Scientist: A tryptophan in a loop is the only aromatic residue at this site on 60S ribosomal protein L23. We have a 65-residue minibinder that meets it with two helices, and a ranked series of variants.

The target sequence is MSKRGRAGSMGNKFRTTLGLCVGSVMNCADNTGAKNLYIISVKGIKGRLNKIPGATCGNMVMATVKKGKPELRKKVMPAVVVRQRRTWRRVDGGGYIYFEDNAGVIVNVKGDLKGSAISGPVAKECADLWPRIASAAGTVL

The starting binder is GLEEELDRLMAEFNMVVPQIHALKREGRRNGMTRDVARRLARKQARHEELIEMMERVLGAYQAQQ

Co-folded model of the target and the binder:
């Protein structure tokens, strides 16, 4: 049941995608002033079609800000996916996991955060790959 | 164009980063043999090259906007 003061609205029904692809919007989980991130570059990653969705937790993508500070909305920026709704198999073999949303954080190409803090959990698979993200994460799942 | 070049670089980048971490993990578990160290150094050098190329291509792409 939603906590937005409205129960069971049909307008909030969204199909879970098989992952994050070009045209997907994810929440921005950092404190840069961006509210969401629109993914614009995964075509080459997609390559051979197939079973694997475009981007998953721990991948770097190119994104733009659709909602947020005006100075952020004019640029293409790298971002790293920190949460995803699509279920995936844990690397350590501990079963499957998913999060309630898709979320990313803005980084530079080297993986340094543009912000200083990350809201909400970060997938362990992402934190293992990105030390700066791990350091800024309050919770790693 | 620049978009396609950036896509290709990003695809390789997303492969190389986990490969480096897998080699570091192998070194911690099984010891940093000469072979593992050489493979790690090669991947780290490629990682640095990719960073430089992506910075240049991204900069050029944004300048066109």
């Amino acid at each position: 049941m939603s906590k937005r003061g409205r129960a069971g609205s049909m307008g909030n029904k969204f199909r879970t995608t098989l992952g994050l692809c070009v045209g997907s919007v994810m929440n921005c989980a950092d404190n840069t002033g961006a509210k969401n991130l629109y993914i614009i570059s995964v075509k080459g990653i997609k390559g051979r079609l197939n079973k694997i969705p475009g981007a998953t937790c721990g991948n770097m993508v190119m994104a733009t800000v659709k909602k947020g500070k005006p100075e952020l909305r004019k640029k293409v920026m790298p971002a790293v996916v920190v949460r995803q709704r699509r279920t995936w198999r844990r690397v350590d073999g501990g079963g499957y996991i998913y999060f309630e949303d898709n979320a990313g954080v803005i980084v530079n190409v080297k993986g340094d955060l543009k912000g200083s803090a990350i809201s909400g959990p970060v997938a362990k698979e992402c934190a293992d790959l990105w030390p700066r993200i791990a350091s800024a994460a309050g919770t790693v799942l | 164009g620049l978009e396609e070049e950036l896509d290709r670089l990003m695809a390789e980048f997303n492969m190389v980063v986990p490969q480096i971490h897998a080699l570091k993990r192998e070194g911690r578990r099984n010891g940093m043999t000469r072979d593992v160290a050489r493979r790690l150094a090669r991947k780290q050098a490629r990682h640095e090259e990719l960073i430089e190329m992506m910075e240049r291509v991204l900069g050029a792409y944004q300048a066109q906007q």

Colleague: The structures and every gain or loss in binding are computed, with no measurement to confirm them. Each step is compared with the current lead, the best design up to that point.

Scientist: Hypothetically, would P18->R with H21->V, both in helix 1, make the starting binder better or worse?

Colleague: Better, by prediction, so both swaps carry forward. Binder P18 only rests against target L129, while R18 keeps that contact and hydrogen-bonds to target T56, N59 and the backbone of C57. Binder V21 still meets L129 but gives up histidine's packing and backbone hydrogen bond with target D128. Arginine's reach may outweigh that loss, though neither swap is tested alone.

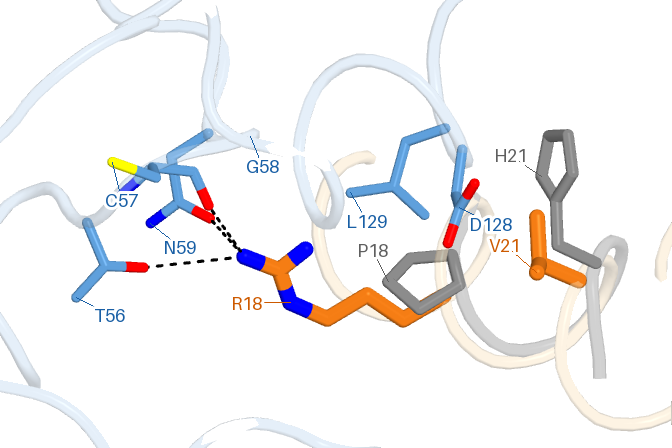
Binder P18->R and H21->V near target T56, C57, N59, D128 and L129, with old side chains gray, new ones orange and target residues blue. The close-ups each come from a single predicted structure, whose polar contacts are dashed; the discussion ignores those that don't recur across predictions.

Scientist: Sum up what D7->L, in helix 1, does to binding.

Colleague: Predicted binding is greatly enhanced, and this becomes the current lead. Binder D7 touches target V42 and I45 and hydrogen-bonds to the backbone of G44. Of these, L7 keeps only V42. Meanwhile binder E3 shifts from V42 to target I40, and binder L6 leaves V42. The contacts alone don't explain the gain, but leucine probably avoids the cost of burying a charge against a hydrophobic loop.

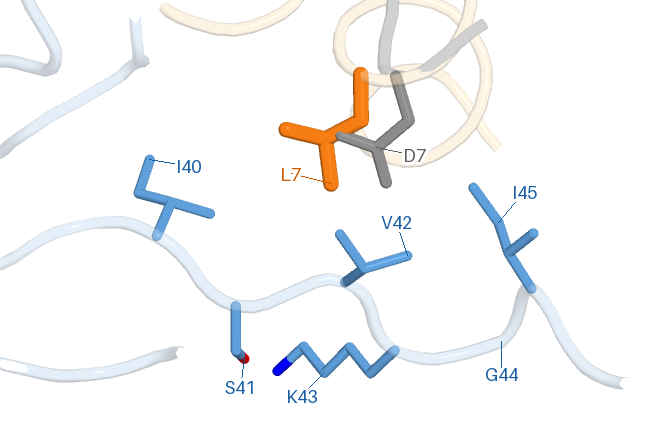
Binder D7->L beside target I40, V42, G44 and I45.

Scientist: Tell me whether L7->V, with L58->E in helix 2, affects binding.

Colleague: It seems to: modelled binding weakens, so neither stays. Binder V7 still reaches target V42, position 58 trades target P78 for M62, and binder I51 loses target V109. A smaller side chain at 7 or a charge among nonpolar neighbours at 58 could each be responsible.

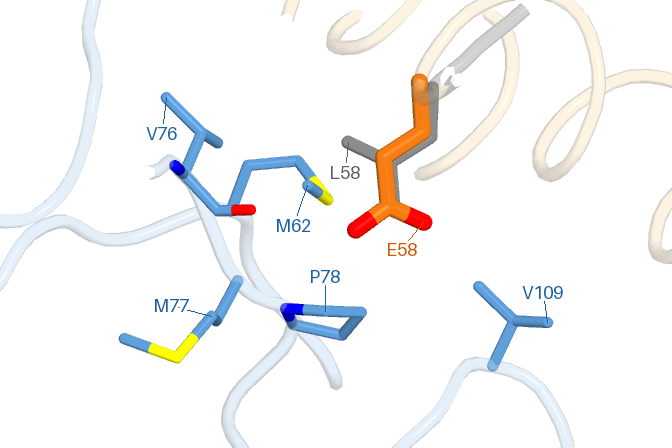
Binder L58->E near target M62, V76, P78 and V109.

Scientist: A labmate thinks F13->W with Q62->L binds more poorly than the current lead. Is that true?

Colleague: Yes, far more poorly in the prediction, and both are dropped. Binder F13, in helix 1, lies against target M60 and W130, while Q62, in helix 2, hydrogen-bonds to the backbone of target V76. The variant has no reliable placement. Tryptophan may be too bulky, and leucine's side chain cannot make that bond.

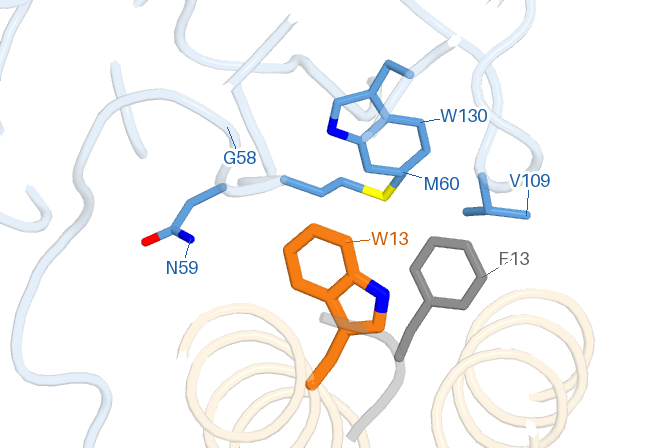
Binder F13->W near target M60, V109 and W130.

Scientist: Would F13->P together with V21->N help or hurt?

Colleague: It is predicted to hurt badly, so the current lead stands. Binder F13 and V21 cover a hydrophobic surface formed by target M60, W130 and L129, and where their replacements sit is uncertain. Proline may distort helix 1, and asparagine is a polar partner for leucine, but this step cannot separate the effects.

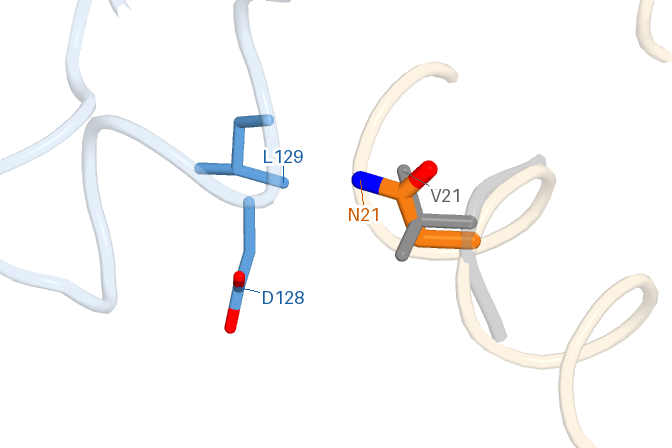
Binder V21->N, laid onto the earlier design's pose, beside target D128 and L129.

Scientist: What is the consequence of E3->K, near the start of helix 1?

Colleague: Stronger computed binding, and K3 joins the current lead. Both side chains lean on target I40, so the contacts offer no explanation. Lysine's longer hydrocarbon stem might suit isoleucine better.

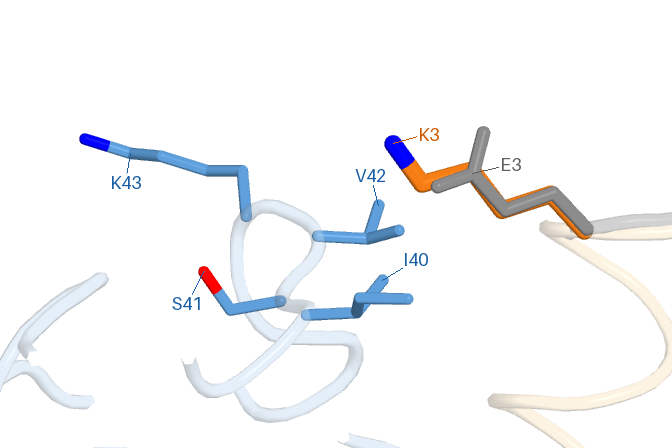
Binder E3->K beside target I40, S41 and V42.

Scientist: Does E55->W, in helix 2, affect binding?

Colleague: It appears to: predicted binding falls sharply, and E55 stays. Binder E55 rests on target V109, whereas the variant cannot be placed with confidence. There may be too little room beside that loop for a large, rigid ring.

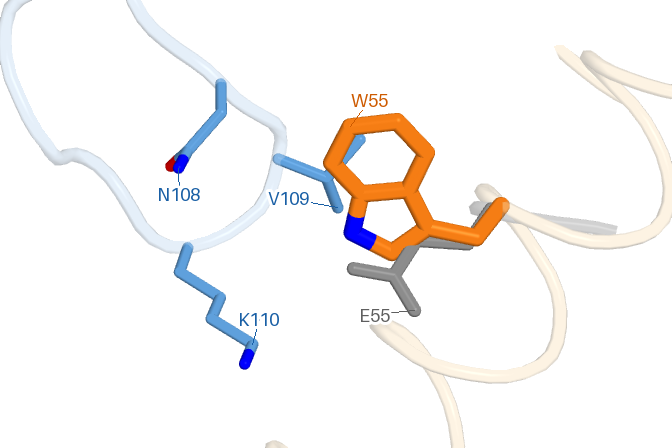
Binder E55->W, overlaid on the earlier design's pose, near target N108, V109 and K110.

Scientist: Is it fair to think that H47->R, in helix 2, weakens binding?

Colleague: No, expected binding is comparable, and the current lead is unchanged. Binder H47 has no lasting target contact, while R47 hydrogen-bonds to the backbone of target K110. Binder K3 also gains a bond to the backbone of target S41, but binder I51 loses target V109. The gains and the loss may cancel.

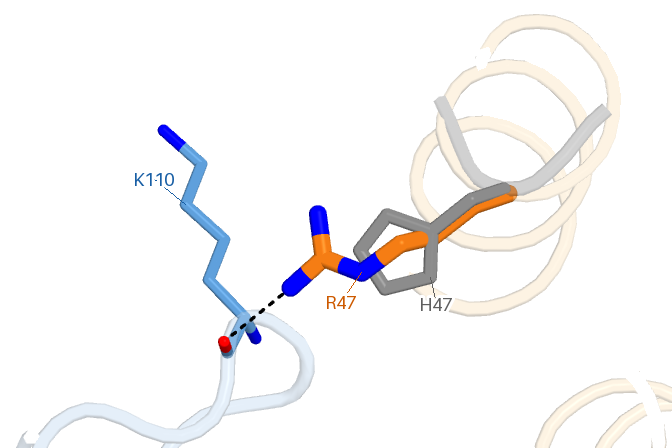
Binder H47->R beside target K110.

Scientist: Would Y61->V, late in helix 2, make the binder better or worse?

Colleague: Neither, as modelled, so Y61 stays. Both residues contact target V76, which suggests the ring is dispensable there. Elsewhere, binder E4 picks up target V42 and binder K3 lets go of target I40.

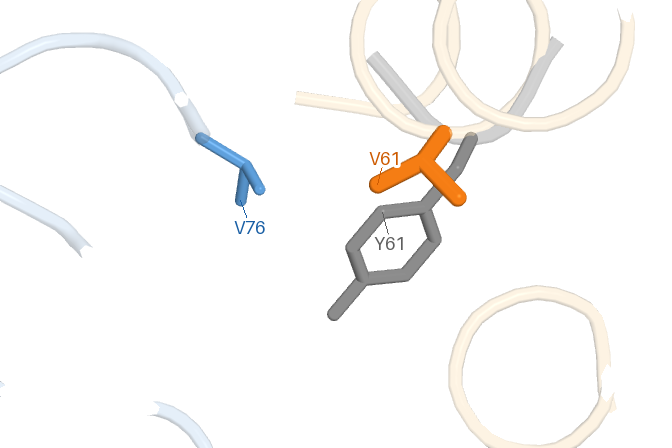
Binder Y61->V beside target V76.

Scientist: Summarise the effect of N14->L with V17->D, in the middle of helix 1.

Colleague: Much reduced binding is predicted, and neither is kept. Binder N14 sits against target N59 and M60 and hydrogen-bonds to the M60 backbone, while binder V17 touches target L129 and W130. No dependable arrangement emerges for the variant. Leucine lacks the amide for that bond, and aspartate brings charge to a hydrophobic patch, so either could do the damage.

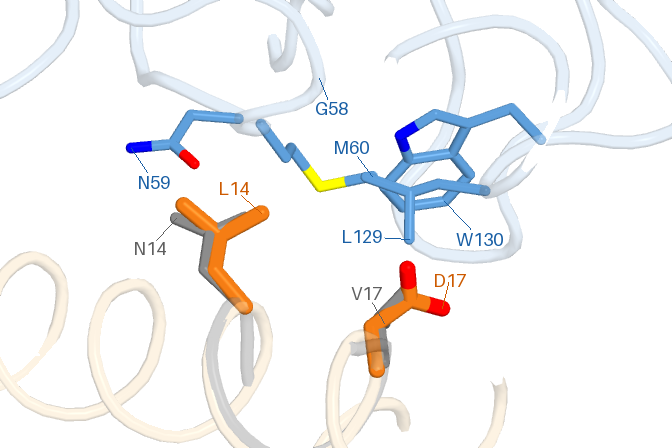
Binder N14->L and V17->D, laid onto the earlier design's pose, near target N59, M60, L129 and W130.

Scientist: Tell me whether M10->V in helix 1, paired with H47->R, changes anything.

Colleague: It seems to: computed binding improves, and both enter the current lead. Binder M10 spans target M60, V61 and M62 along a strand. The shorter V10 keeps M60 and M62, and binder L7 now reaches M62 too. As before, binder R47 and K3 bond to the backbones of target K110 and S41 respectively, and binder I51 loses target V109. Since H47->R alone makes little difference, valine probably contributes, by itself or with arginine, perhaps by making room for L7.

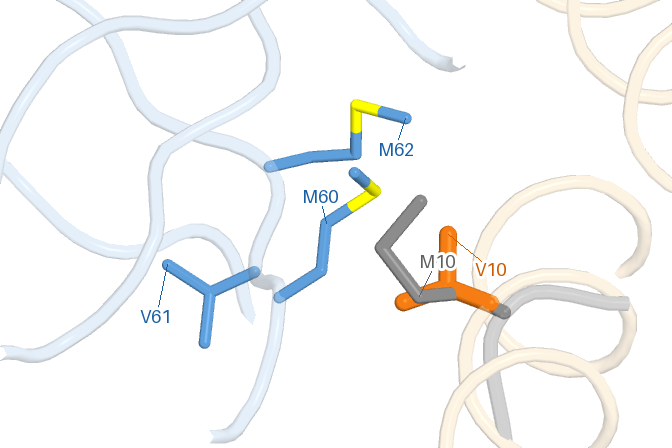
Binder M10->V against target M60, V61 and M62.

Scientist: Suppose someone says V21->S with M54->S binds less well than the current lead. Would you agree?

Colleague: Yes, the predicted loss is large, and both are set aside. Binder V21 meets target L129, and binder M54, in helix 2, meets target V109. With the serines, the binding geometry is unresolved. Small polar side chains plausibly strip hydrophobic support from both helices at once.

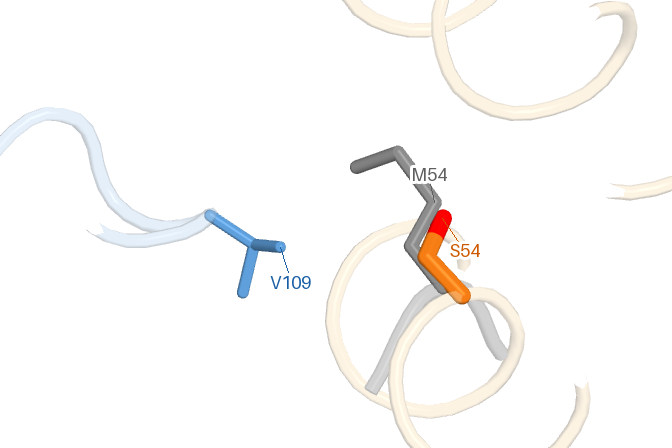
Binder M54->S, overlaid on the earlier design's pose, beside target V109.

Scientist: Hypothetically, is E55->T better or worse?

Colleague: Neither, by prediction, so E55 remains. Binder T55 only grazes target V109, where glutamate makes fuller contact, and binder K3 gains target V42. Given the tryptophan result, position 55 seems to tolerate a smaller residue more readily than a bulky one.

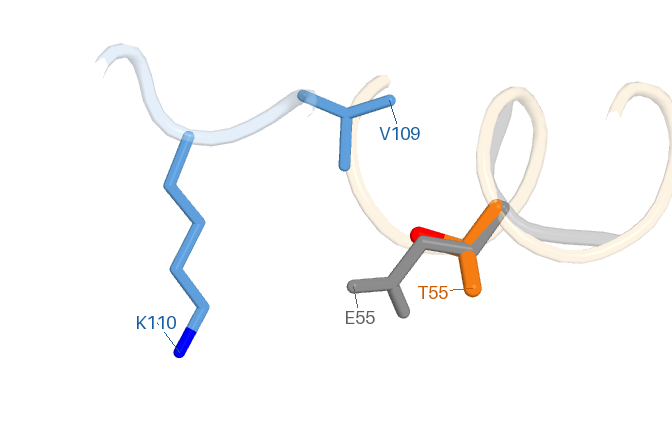
Binder E55->T near target V109 and K110.

Scientist: How would you sum up V21->L with I51->L?

Colleague: Modelled binding is far weaker, and the current lead holds. Binder L21 still touches target L129, while position 51, in helix 2, moves from target K110 to V109. Binder V17 loses target W130, and binder R47 loses its bond to the K110 backbone. Both swaps stay hydrophobic, so altered shape may be shifting the helices, though we cannot say which swap matters more.

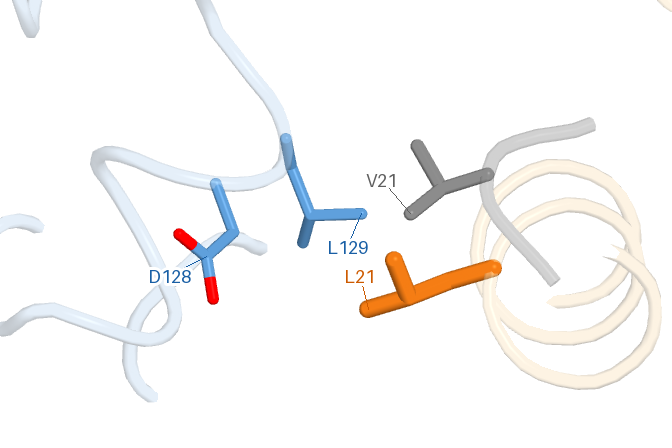
Binder V21->L beside target D128 and L129.

Scientist: Does F13->Q on its own make a difference?

Colleague: It appears to: expected binding drops steeply, so F13 stays. The binder's ring lies against target M60 and W130, and the glutamine variant finds no convincing position. This step isolates position 13, and suggests that a flexible polar side chain cannot replace aromatic packing there.

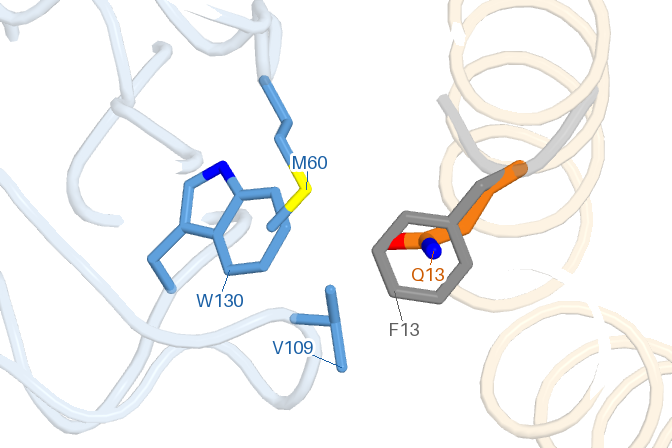
Binder F13->Q, laid onto the earlier design's pose, near target M60, V109 and W130.

Scientist: Is it true that V21->A with G59->A binds more poorly?

Colleague: No, predicted binding is similar, and neither is adopted. Binder A21 has only a glancing contact with target L129, less than valine, and binder R25 loses its salt bridge to target D128. Position 59, in helix 2, makes no consistent contact either way. Alanine might compensate by favouring the helix, but the contacts don't show why the losses are tolerated.

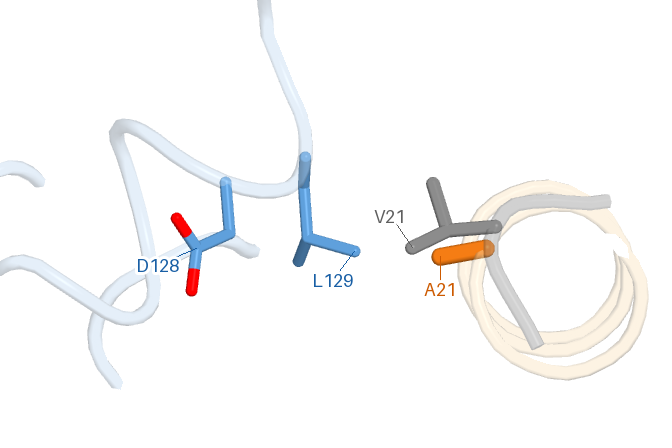
Binder V21->A beside target D128 and L129.

Scientist: Would K3->E with F13->P improve the binder or worsen it?

Colleague: Worsen it greatly, as computed, so neither is kept. Binder K3 touches target I40 and bonds to the S41 backbone, whereas E3 merely brushes target I40, S41 and V42. Binder P13 loses phenylalanine's hold on target M60 and W130. Earlier steps favour lysine at 3 and phenylalanine at 13, so both swaps may contribute.

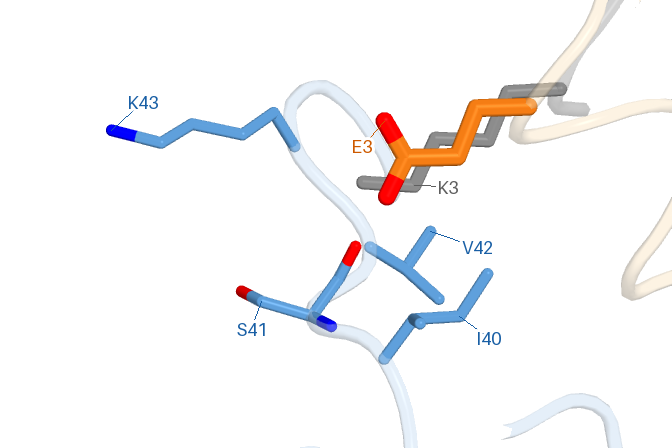
Binder K3->E near target I40, S41 and V42.

Scientist: Which design comes out best overall?

Colleague: The one carrying E3->K, D7->L, M10->V, P18->R, H21->V and H47->R, which is predicted to bind far better than the start, with a confidently modelled interface.

Its sequence is GLKEELLRLVAEFNMVVRQIVALKREGRRNGMTRDVARRLARKQARREELIEMMERVLGAYQAQQ

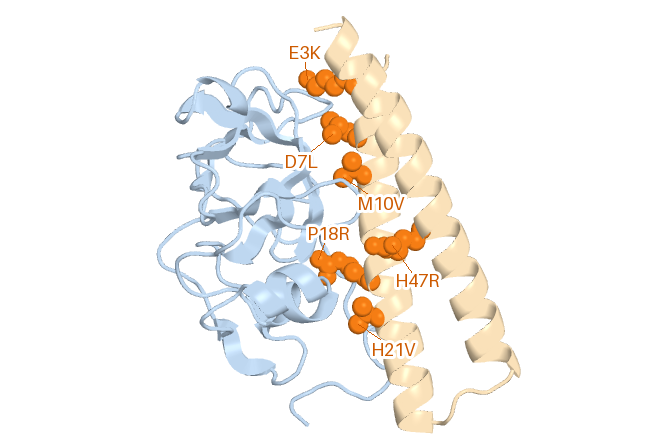
The whole final complex, with the target pale blue, the binder pale orange and side chains that differ from the start as orange spheres.

Scientist: So what does this target want from a binder?

Colleague: The predictions favour a closely fitted hydrophobic stripe along helix 1. That means leucine at binder position 7 against target I40, V42 and M62, a compact valine at 10 over target M60 and M62, phenylalanine at 13 against target M60 and W130, and small nonpolar residues at 17 and 21 beside target L129. On helix 2, binder M54 covers target V109, and binder L58 covers target V76 and P78.

Around that stripe, the favoured design uses polar residues to reach the target's backbone: binder K3 to S41, N14 to M60, R18 to C57, R47 to K110, and Q62 to K74 and V76. Many of these positions change only in pairs, so their individual worth is uncertain, and an added hydrogen bond need not help.

Binder position 55 accepts threonine and 61 accepts valine. The predictions argue against aspartate at 7, glutamine at 13 and tryptophan at 55. From paired swaps, they also caution against proline or extra bulk at 13, polar or charged residues on the hydrophobic contacts, and assuming that one branched side chain can stand in for another.